Fitting an antibody Fv to a head decoration protein

How does a binder grip a surface where aromatic and aliphatic side chains lie among charges of both signs? It has to cover the greasy parts without stranding polar groups that give up their water. That is the problem posed by this site on a head decoration protein from Caulobacteraceae.

The target sequence: MSIITGEAEAAYEDFAEDFEDGVLTVPGEATSDGQGGWVPGAPVTHDCKALVTDYSDYRRISLGIPATDRQVLVLGGSLPAGVIPAKGHKITAPDPSNGGAMRTFDVIAKTGDPASALYKLQAS

The starting Fv: VH: EVQLVESGPALVKPTQTLTLTCSFSGFSLDSDDVALSWIRQPPGKALEWLALIDVIDDKTYITYSSSLKTRLTISKDTSKSQVVLTMTNMDPVDTATYYCARIRIGIITGTFGLDLWGRGTLVTVSS VL: QPVLTQPPSASGTPGQRVTISCSGSSSNIGGFRVSWYQQVPGTAPKLLIYGNNKRASGVPDRFSGSKSATSASLAISGLQSEDEADYYCAAADSSLGEPFVFGGGTKLTVL

Predicted structure:
Amino acid sequence: MSIITGEAEAAYEDFAEDFEDGVLTVPGEATSDGQGGWVPGAPVTHDCKALVTDYSDYRRISLGIPATDRQVLVLGGSLPAGVIPAKGHKITAPDPSNGGAMRTFDVIAKTGDPASALYKLQAS
Amino acid sequence: EVQLVESGPALVKPTQTLTLTCSFSGFSLDSDDVALSWIRQPPGKALEWLALIDVIDDKTYITYSSSLKTRLTISKDTSKSQVVLTMTNMDPVDTATYYCARIRIGIITGTFGLDLWGRGTLVTVSS
Amino acid sequence: QPVLTQPPSASGTPGQRVTISCSGSSSNIGGFRVSWYQQVPGTAPKLLIYGNNKRASGVPDRFSGSKSATSASLAISGLQSEDEADYYCAAADSSLGEPFVFGGGTKLTVL
Repeated sequence: MSIITGEAEAAYEDFAEDFEDGVLTVPGEATSDGQGGWVPGAPVTHDCKALVTDYSDYRRISLGIPATDRQVLVLGGSLPAGVIPAKGHKITAPDPSNGGAMRTFDVIAKTGDPASALYKLQAS
Repeated sequence: EVQLVESGPALVKPTQTLTLTCSFSGFSLDSDDVALSWIRQPPGKALEWLALIDVIDDKTYITYSSSLKTRLTISKDTSKSQVVLTMTNMDPVDTATYYCARIRIGIITGTFGLDLWGRGTLVTVSS
Repeated sequence: QPVLTQPPSASGTPGQRVTISCSGSSSNIGGFRVSWYQQVPGTAPKLLIYGNNKRASGVPDRFSGSKSATSASLAISGLQSEDEADYYCAAADSSLGEPFVFGGGTKLTVL
């Protein structure tokens, strides 16, 4: 069984319909106010498919993941070309631990998926 | 067919370094959905966790028992599907059965415990 | 002393329900999920329960787990002679920085 990338990608495709409608929010670029200060640009939103999951307890310990953080999976193919989640973005998705209510998380980190089929976000 | 097999010496003299090998098959340690751990059990006594090795995004993460960490080193050899534990300065109180065990992490289903264990290898420390 | 405290022994007769307790603290059971392991003498441990209350594959539904505050419990209903074994609880511990700390084990005798 090839298990490094091919089987993991195939498993994600098998679960693609279990992902929920979500929104990735990208902060706008700051612009000058003409007086030596800055104003934030308008945020840009992108629809996506996301799944709010949890971290294993052992990985919380070994990686120092705070108890308040969740793992949010985002299907790479559900985002427009060139839109890549990153630290400082926000991800909004149904939270199964709160009856499926939509919750907005701050993206703290993105762990690598070499094929970009699935983004794994540490989200607070 | 997923298996873990421990191997190493049955007898070690005090002060020597113990080297144990866990040979595994049917899964890859470089996958984000598994990790390997070493646990020991002195005869007639409780289980004691020793070390864990985990690979996430091709980066290796290692955690050791807080009480034994100065004596333990864990490493992997992915070309041989093996994990190696060394424990320095062996003492008769270190006589135990040593187990290799797997943690499975479901991509969606979350945290599992130690879901697969080898049969263990007894190491006796005696002069 | 084990980080998690279990009674050293428990007993019951076939058909009875027995429970095995596991007492911890806010740094382990209070913040993390509990797993349970069965060890038949002379064999390796086997996962019974993970995630506080979920049965591992192949484990009969007469085994159940629960957690309340800093304590956990394994219950065995309809006790059978083959349930005679040692039982261990485990959880992560944040104060030690350890992903697994085990209880001291409980020897269950049937009869």

All structures and outcomes here come from computation, not experiment. Residues are numbered sequentially along each chain, not by an antibody scheme.

At the start, target Y58 is surrounded by VH A35, L52, D54, I103 and I105 and VL P99. VH D32 and D54 form salt bridges with target K120 and R59 respectively, while VL R33 pairs with target D54 and D57. Each trial makes a mutation in the best design so far, the incumbent.

1. Does VH V55->Q reduce the binder's affinity for the target? No, predicted affinity stays as it is, and valine remains. Either side chain at this CDR-H2 position only grazes target R59, so the amide seems to find little to do.

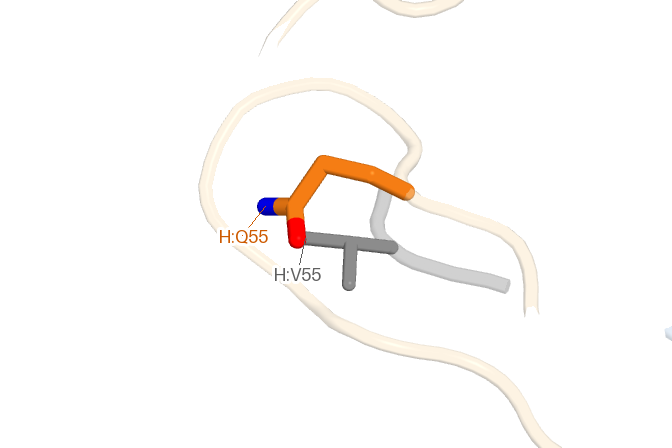
VH V55->Q, with the old side chain gray and the new one orange; target residues, blue in these close-ups, are too distant to appear here. The close-ups each come from a single predicted structure, whose polar contacts are dashed; the text follows the consensus of the predictions, so the two can differ.

2. Does VH I108->V confer improved recognition of the target? No, modelled recognition is unaffected, and the incumbent stands. In CDR-H3, isoleucine rests against target F15 and L51, while the shorter valine, in a shifted pose, reaches only F15. The L51 contact appears dispensable.

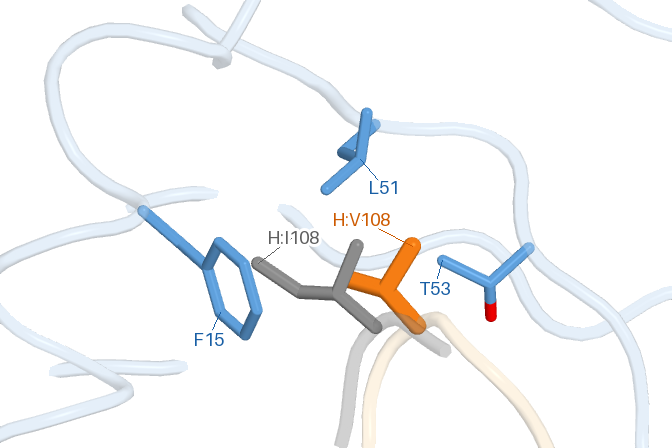
VH I108->V beside target F15, L51 and T53.

3. Can the VH I103->M variant out-bind the incumbent? No, it is predicted to tie and is set aside. Both side chains lie against target Y58. The binder shifts, adding a backbone hydrogen bond between VH I108 and target D54 and bringing VH F112 onto target D57 and Y58, yet these extra contacts yield no clear gain.

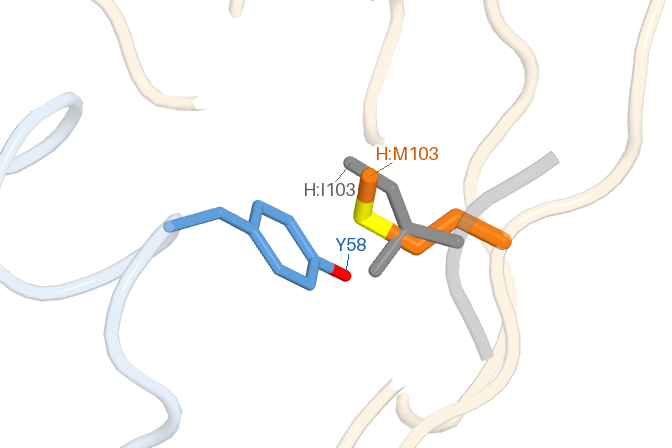
VH I103->M beside target Y58.

4. Does VH T111->I reduce affinity? Yes, computed affinity falls, so the mutation is dropped. This CDR-H3 threonine touches target S56 and hydrogen-bonds to the backbone of target D57. Isoleucine touches both but loses the bond. As the pose moves, target E7 gains a salt bridge with VH R102 but also nears the like-charged VH D115. That repulsion may contribute, though the contacts single out no cause.

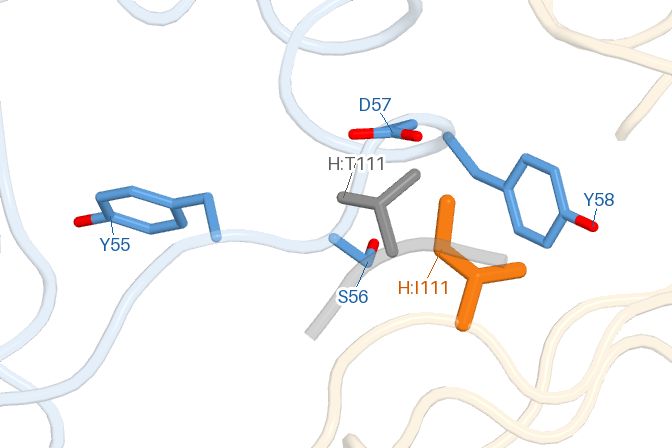
VH T111->I with target Y55, S56, D57 and Y58.

5. Does VH I107->L improve recognition? No, predicted recognition is about the same, and isoleucine stays. The pose adjusts, and this CDR-H3 side chain trades target Y12 for target F15. One aromatic neighbour seems as useful as the other.

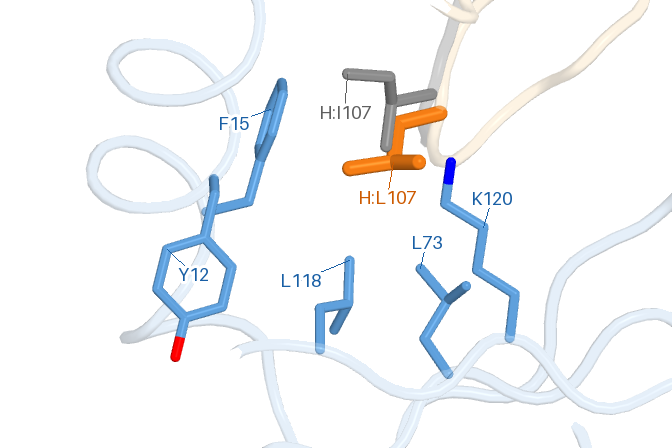
VH I107->L among target Y12, F15, L73, L118 and K120.

6. Can the VH T111->Q variant out-bind the incumbent? Yes, it is predicted to, and it becomes the incumbent. Glutamine gives up threonine's contacts with target S56 and D57 and finds no lasting partner. Instead the binder resettles, with VH I108 making a backbone-to-backbone hydrogen bond to target D54 and VH F112 meeting target S56 and D57. The benefit is probably indirect, and losing threonine's hydrogen bond is unlikely to explain trial 4 by itself.

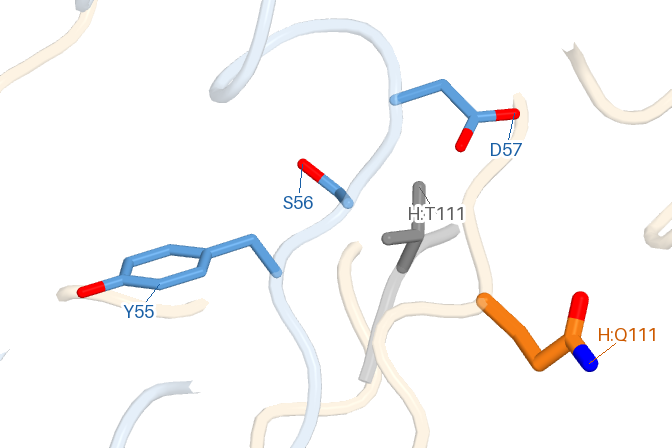
VH T111->Q with target Y55, S56 and D57.

7. Does VH F112->D reduce affinity? No, it raises predicted affinity and is carried forward alongside VH Q111. Phenylalanine lies across target S56, D57 and Y58, whereas aspartate keeps S56 and hydrogen-bonds to the D57 backbone. In the new pose, VH D32 touches and hydrogen-bonds to target Y12 and VH D33 meets target A11, although VL R33 loses its packing against target D57. A hydrogen-bond acceptor may suit this stretch of backbone better than a ring does, and the CDR-H1 contacts may also help.

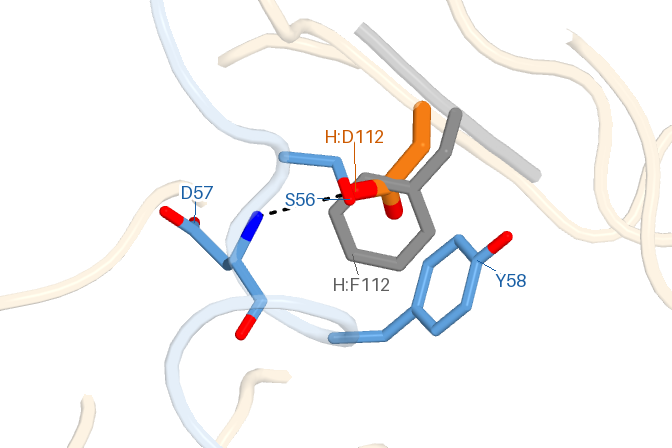
VH F112->D with target S56, D57 and Y58.

8. Does VH G110->N confer improved recognition? No, modelled recognition worsens, so glycine is kept. Glycine merely skims target residues D54 through D57. Asparagine presses against target D54 and Y55 and hydrogen-bonds to the D54 backbone, but the binder moves and VH D32 and D33 lose target Y12 and A11. Making room for a side chain in CDR-H3 apparently costs more than it earns.

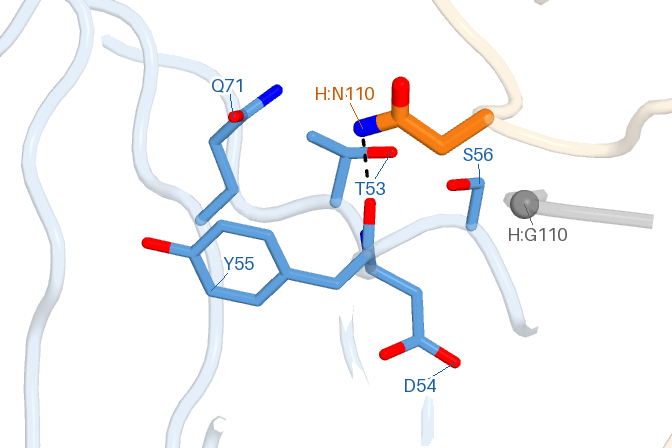
VH G110->N near target T53, D54, Y55, S56 and Q71.

9. Can the VH S31->A variant out-bind the incumbent? No, the prediction is a tie, and serine stays. In CDR-H1, serine brushes target A11 and alanine brushes target E7 and A8, suggesting that the hydroxyl contributes little.

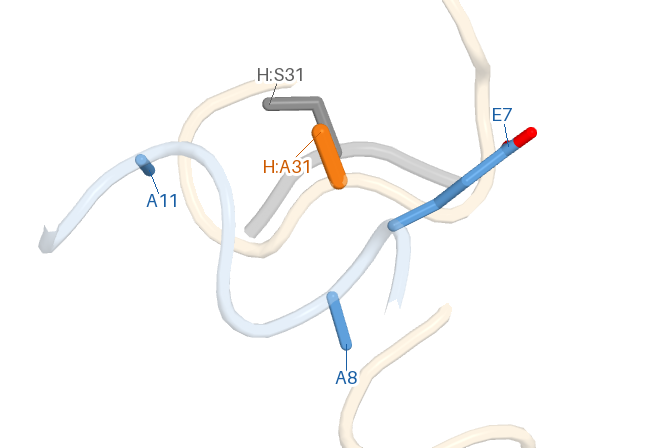
VH S31->A near target E7, A8 and A11.

10. Does VH T109->R reduce affinity? Yes, it is expected to, and it is not kept. Threonine has only a glancing contact with target D54, and arginine secures none, despite that nearby acid. The pose changes and VH D32 and D33 again lose target Y12 and A11, which may be the cost shared with trial 8.

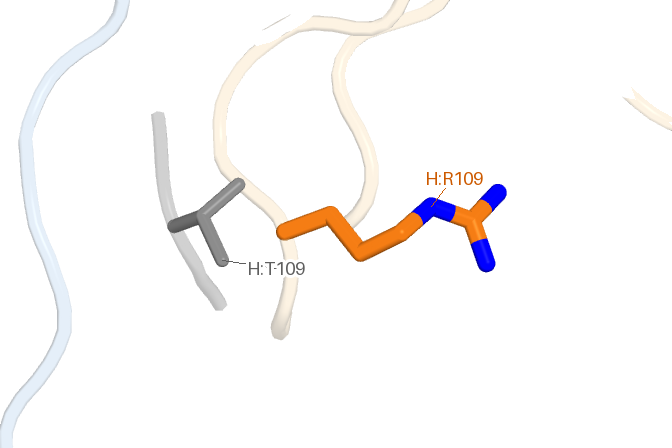
VH T109->R, with no target residue near enough to be drawn.

11. Does VH D54->N improve recognition? No, computed recognition worsens, and aspartate remains. This CDR-H2 aspartate touches and hydrogen-bonds to target Y58 and forms a salt bridge with target R59. Asparagine holds none of these contacts, and VH I105 also loses target S56. Since the two side chains are nearly the same size, charge is the likely difference.

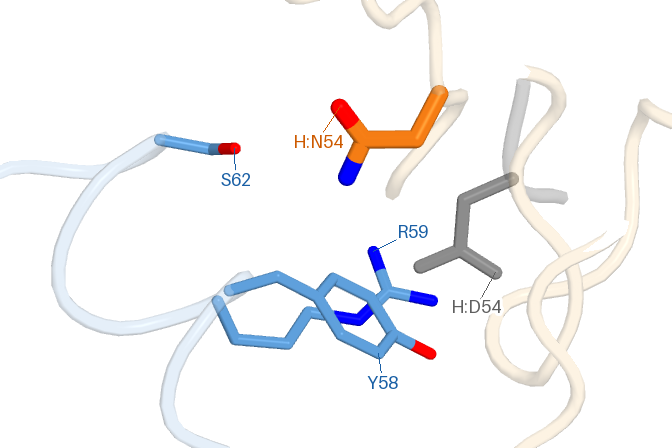
VH D54->N with target Y58, R59 and S62.

12. Can the VH D57->E variant out-bind the incumbent? No, it ties in the prediction and is left behind. Glutamate loses aspartate's packing and hydrogen bond at target G112 but keeps the salt bridge with target K120, and both acids sit near the like-charged target E9. Side-chain length seems flexible at this CDR-H2 position.

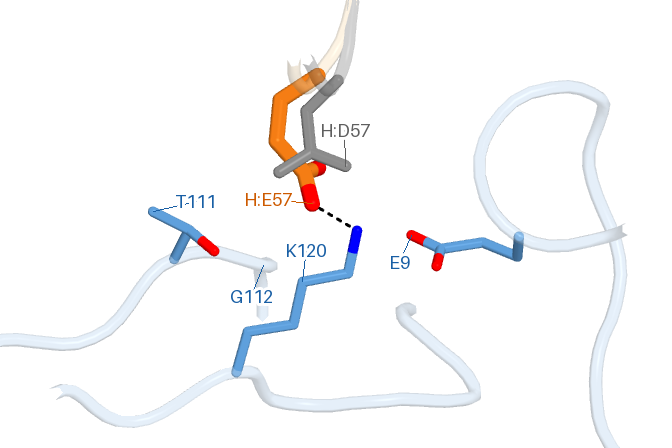
VH D57->E with target E9, T111, G112 and K120.

13. Does VL R33->Y reduce affinity? No, predicted affinity is essentially unchanged, and arginine stays. Tyrosine forfeits the CDR-L1 salt bridges to target D54 and D57, while its backbone keeps the hydrogen bond to D57. Perhaps those charge pairs only just repay the cost of shedding water.

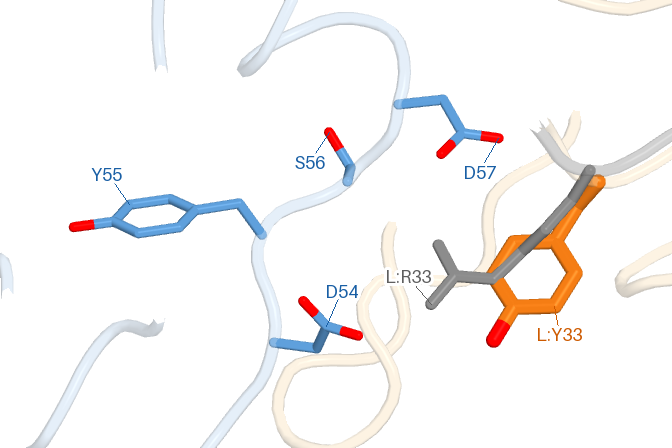
VL R33->Y with target D54, Y55, S56 and D57.

14. Does VH I103->A confer improved recognition? Yes, modelled recognition improves, giving a new incumbent. Alanine still touches target Y58, and VH D112 and VL F100 now reach that ring too. Where methionine makes no difference, a small side chain may let its neighbours close in. The gain comes even though VH D112 nears the like-charged target D57 and VH D54 loses its hold on target Y58. That loss hints that the salt bridge is what matters in trial 11.

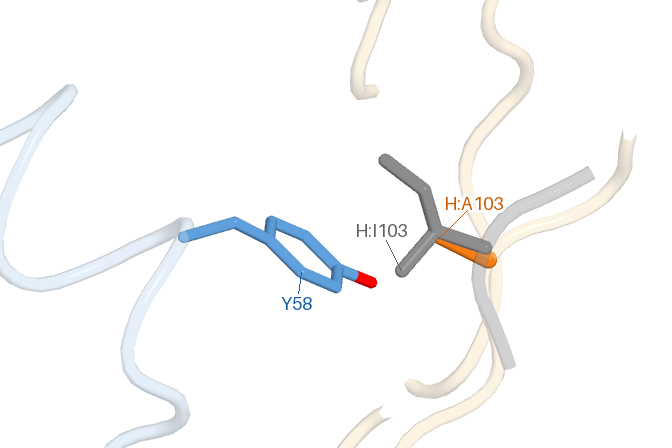
VH I103->A beside target Y58.

15. Can the VH D30->L variant out-bind the incumbent? No, the two are computed to tie, so aspartate is retained. Both side chains lean on target E7 from CDR-H1, and removing the charge brings no evident benefit.

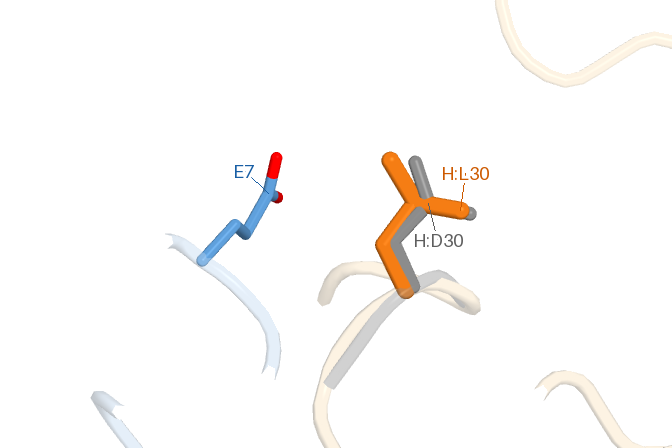
VH D30->L beside target E7.

The best design overall carries VH I103->A/T111->Q/F112->D. It is predicted to bind far better than the starting Fv, and its interface is modelled with confidence.

Its sequence: VH: EVQLVESGPALVKPTQTLTLTCSFSGFSLDSDDVALSWIRQPPGKALEWLALIDVIDDKTYITYSSSLKTRLTISKDTSKSQVVLTMTNMDPVDTATYYCARARIGIITGQDGLDLWGRGTLVTVSS VL: QPVLTQPPSASGTPGQRVTISCSGSSSNIGGFRVSWYQQVPGTAPKLLIYGNNKRASGVPDRFSGSKSATSASLAISGLQSEDEADYYCAAADSSLGEPFVFGGGTKLTVL

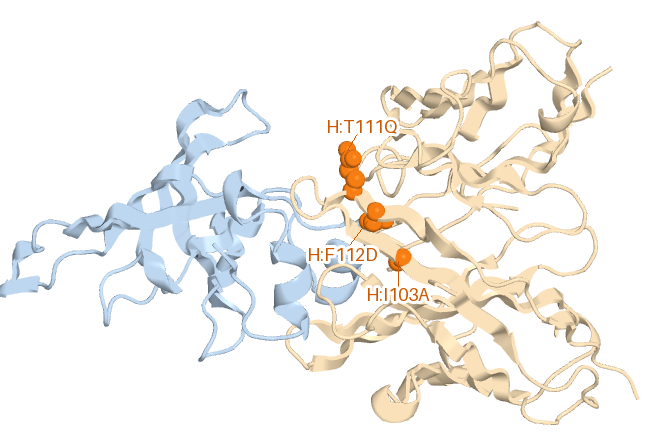
The whole final complex, with the target pale blue, the binder pale orange and the side chains that differ from the start as orange spheres.

What, then, does this target want from a binder? The predictions favor a largely nonpolar enclosure for target Y58, built from VH A35, L52 and I105 and VL P99 and F100, with a small residue at VH 103. Aliphatic side chains at VH 107 and 108 cover target Y12, F15 and L51, with some freedom of shape. Among polar positions, they favor an acid at VH 54 facing target R59, aspartate at VH 112 bonding to the backbone of target D57, and glutamine at VH 111, apparently for its effect on the pose. They also favor poses that keep VH D32 and D33 against target Y12 and A11. The changes they disfavor are neutralizing VH D54 with asparagine and placing arginine at VH 109, asparagine at VH 110 or isoleucine at VH 111.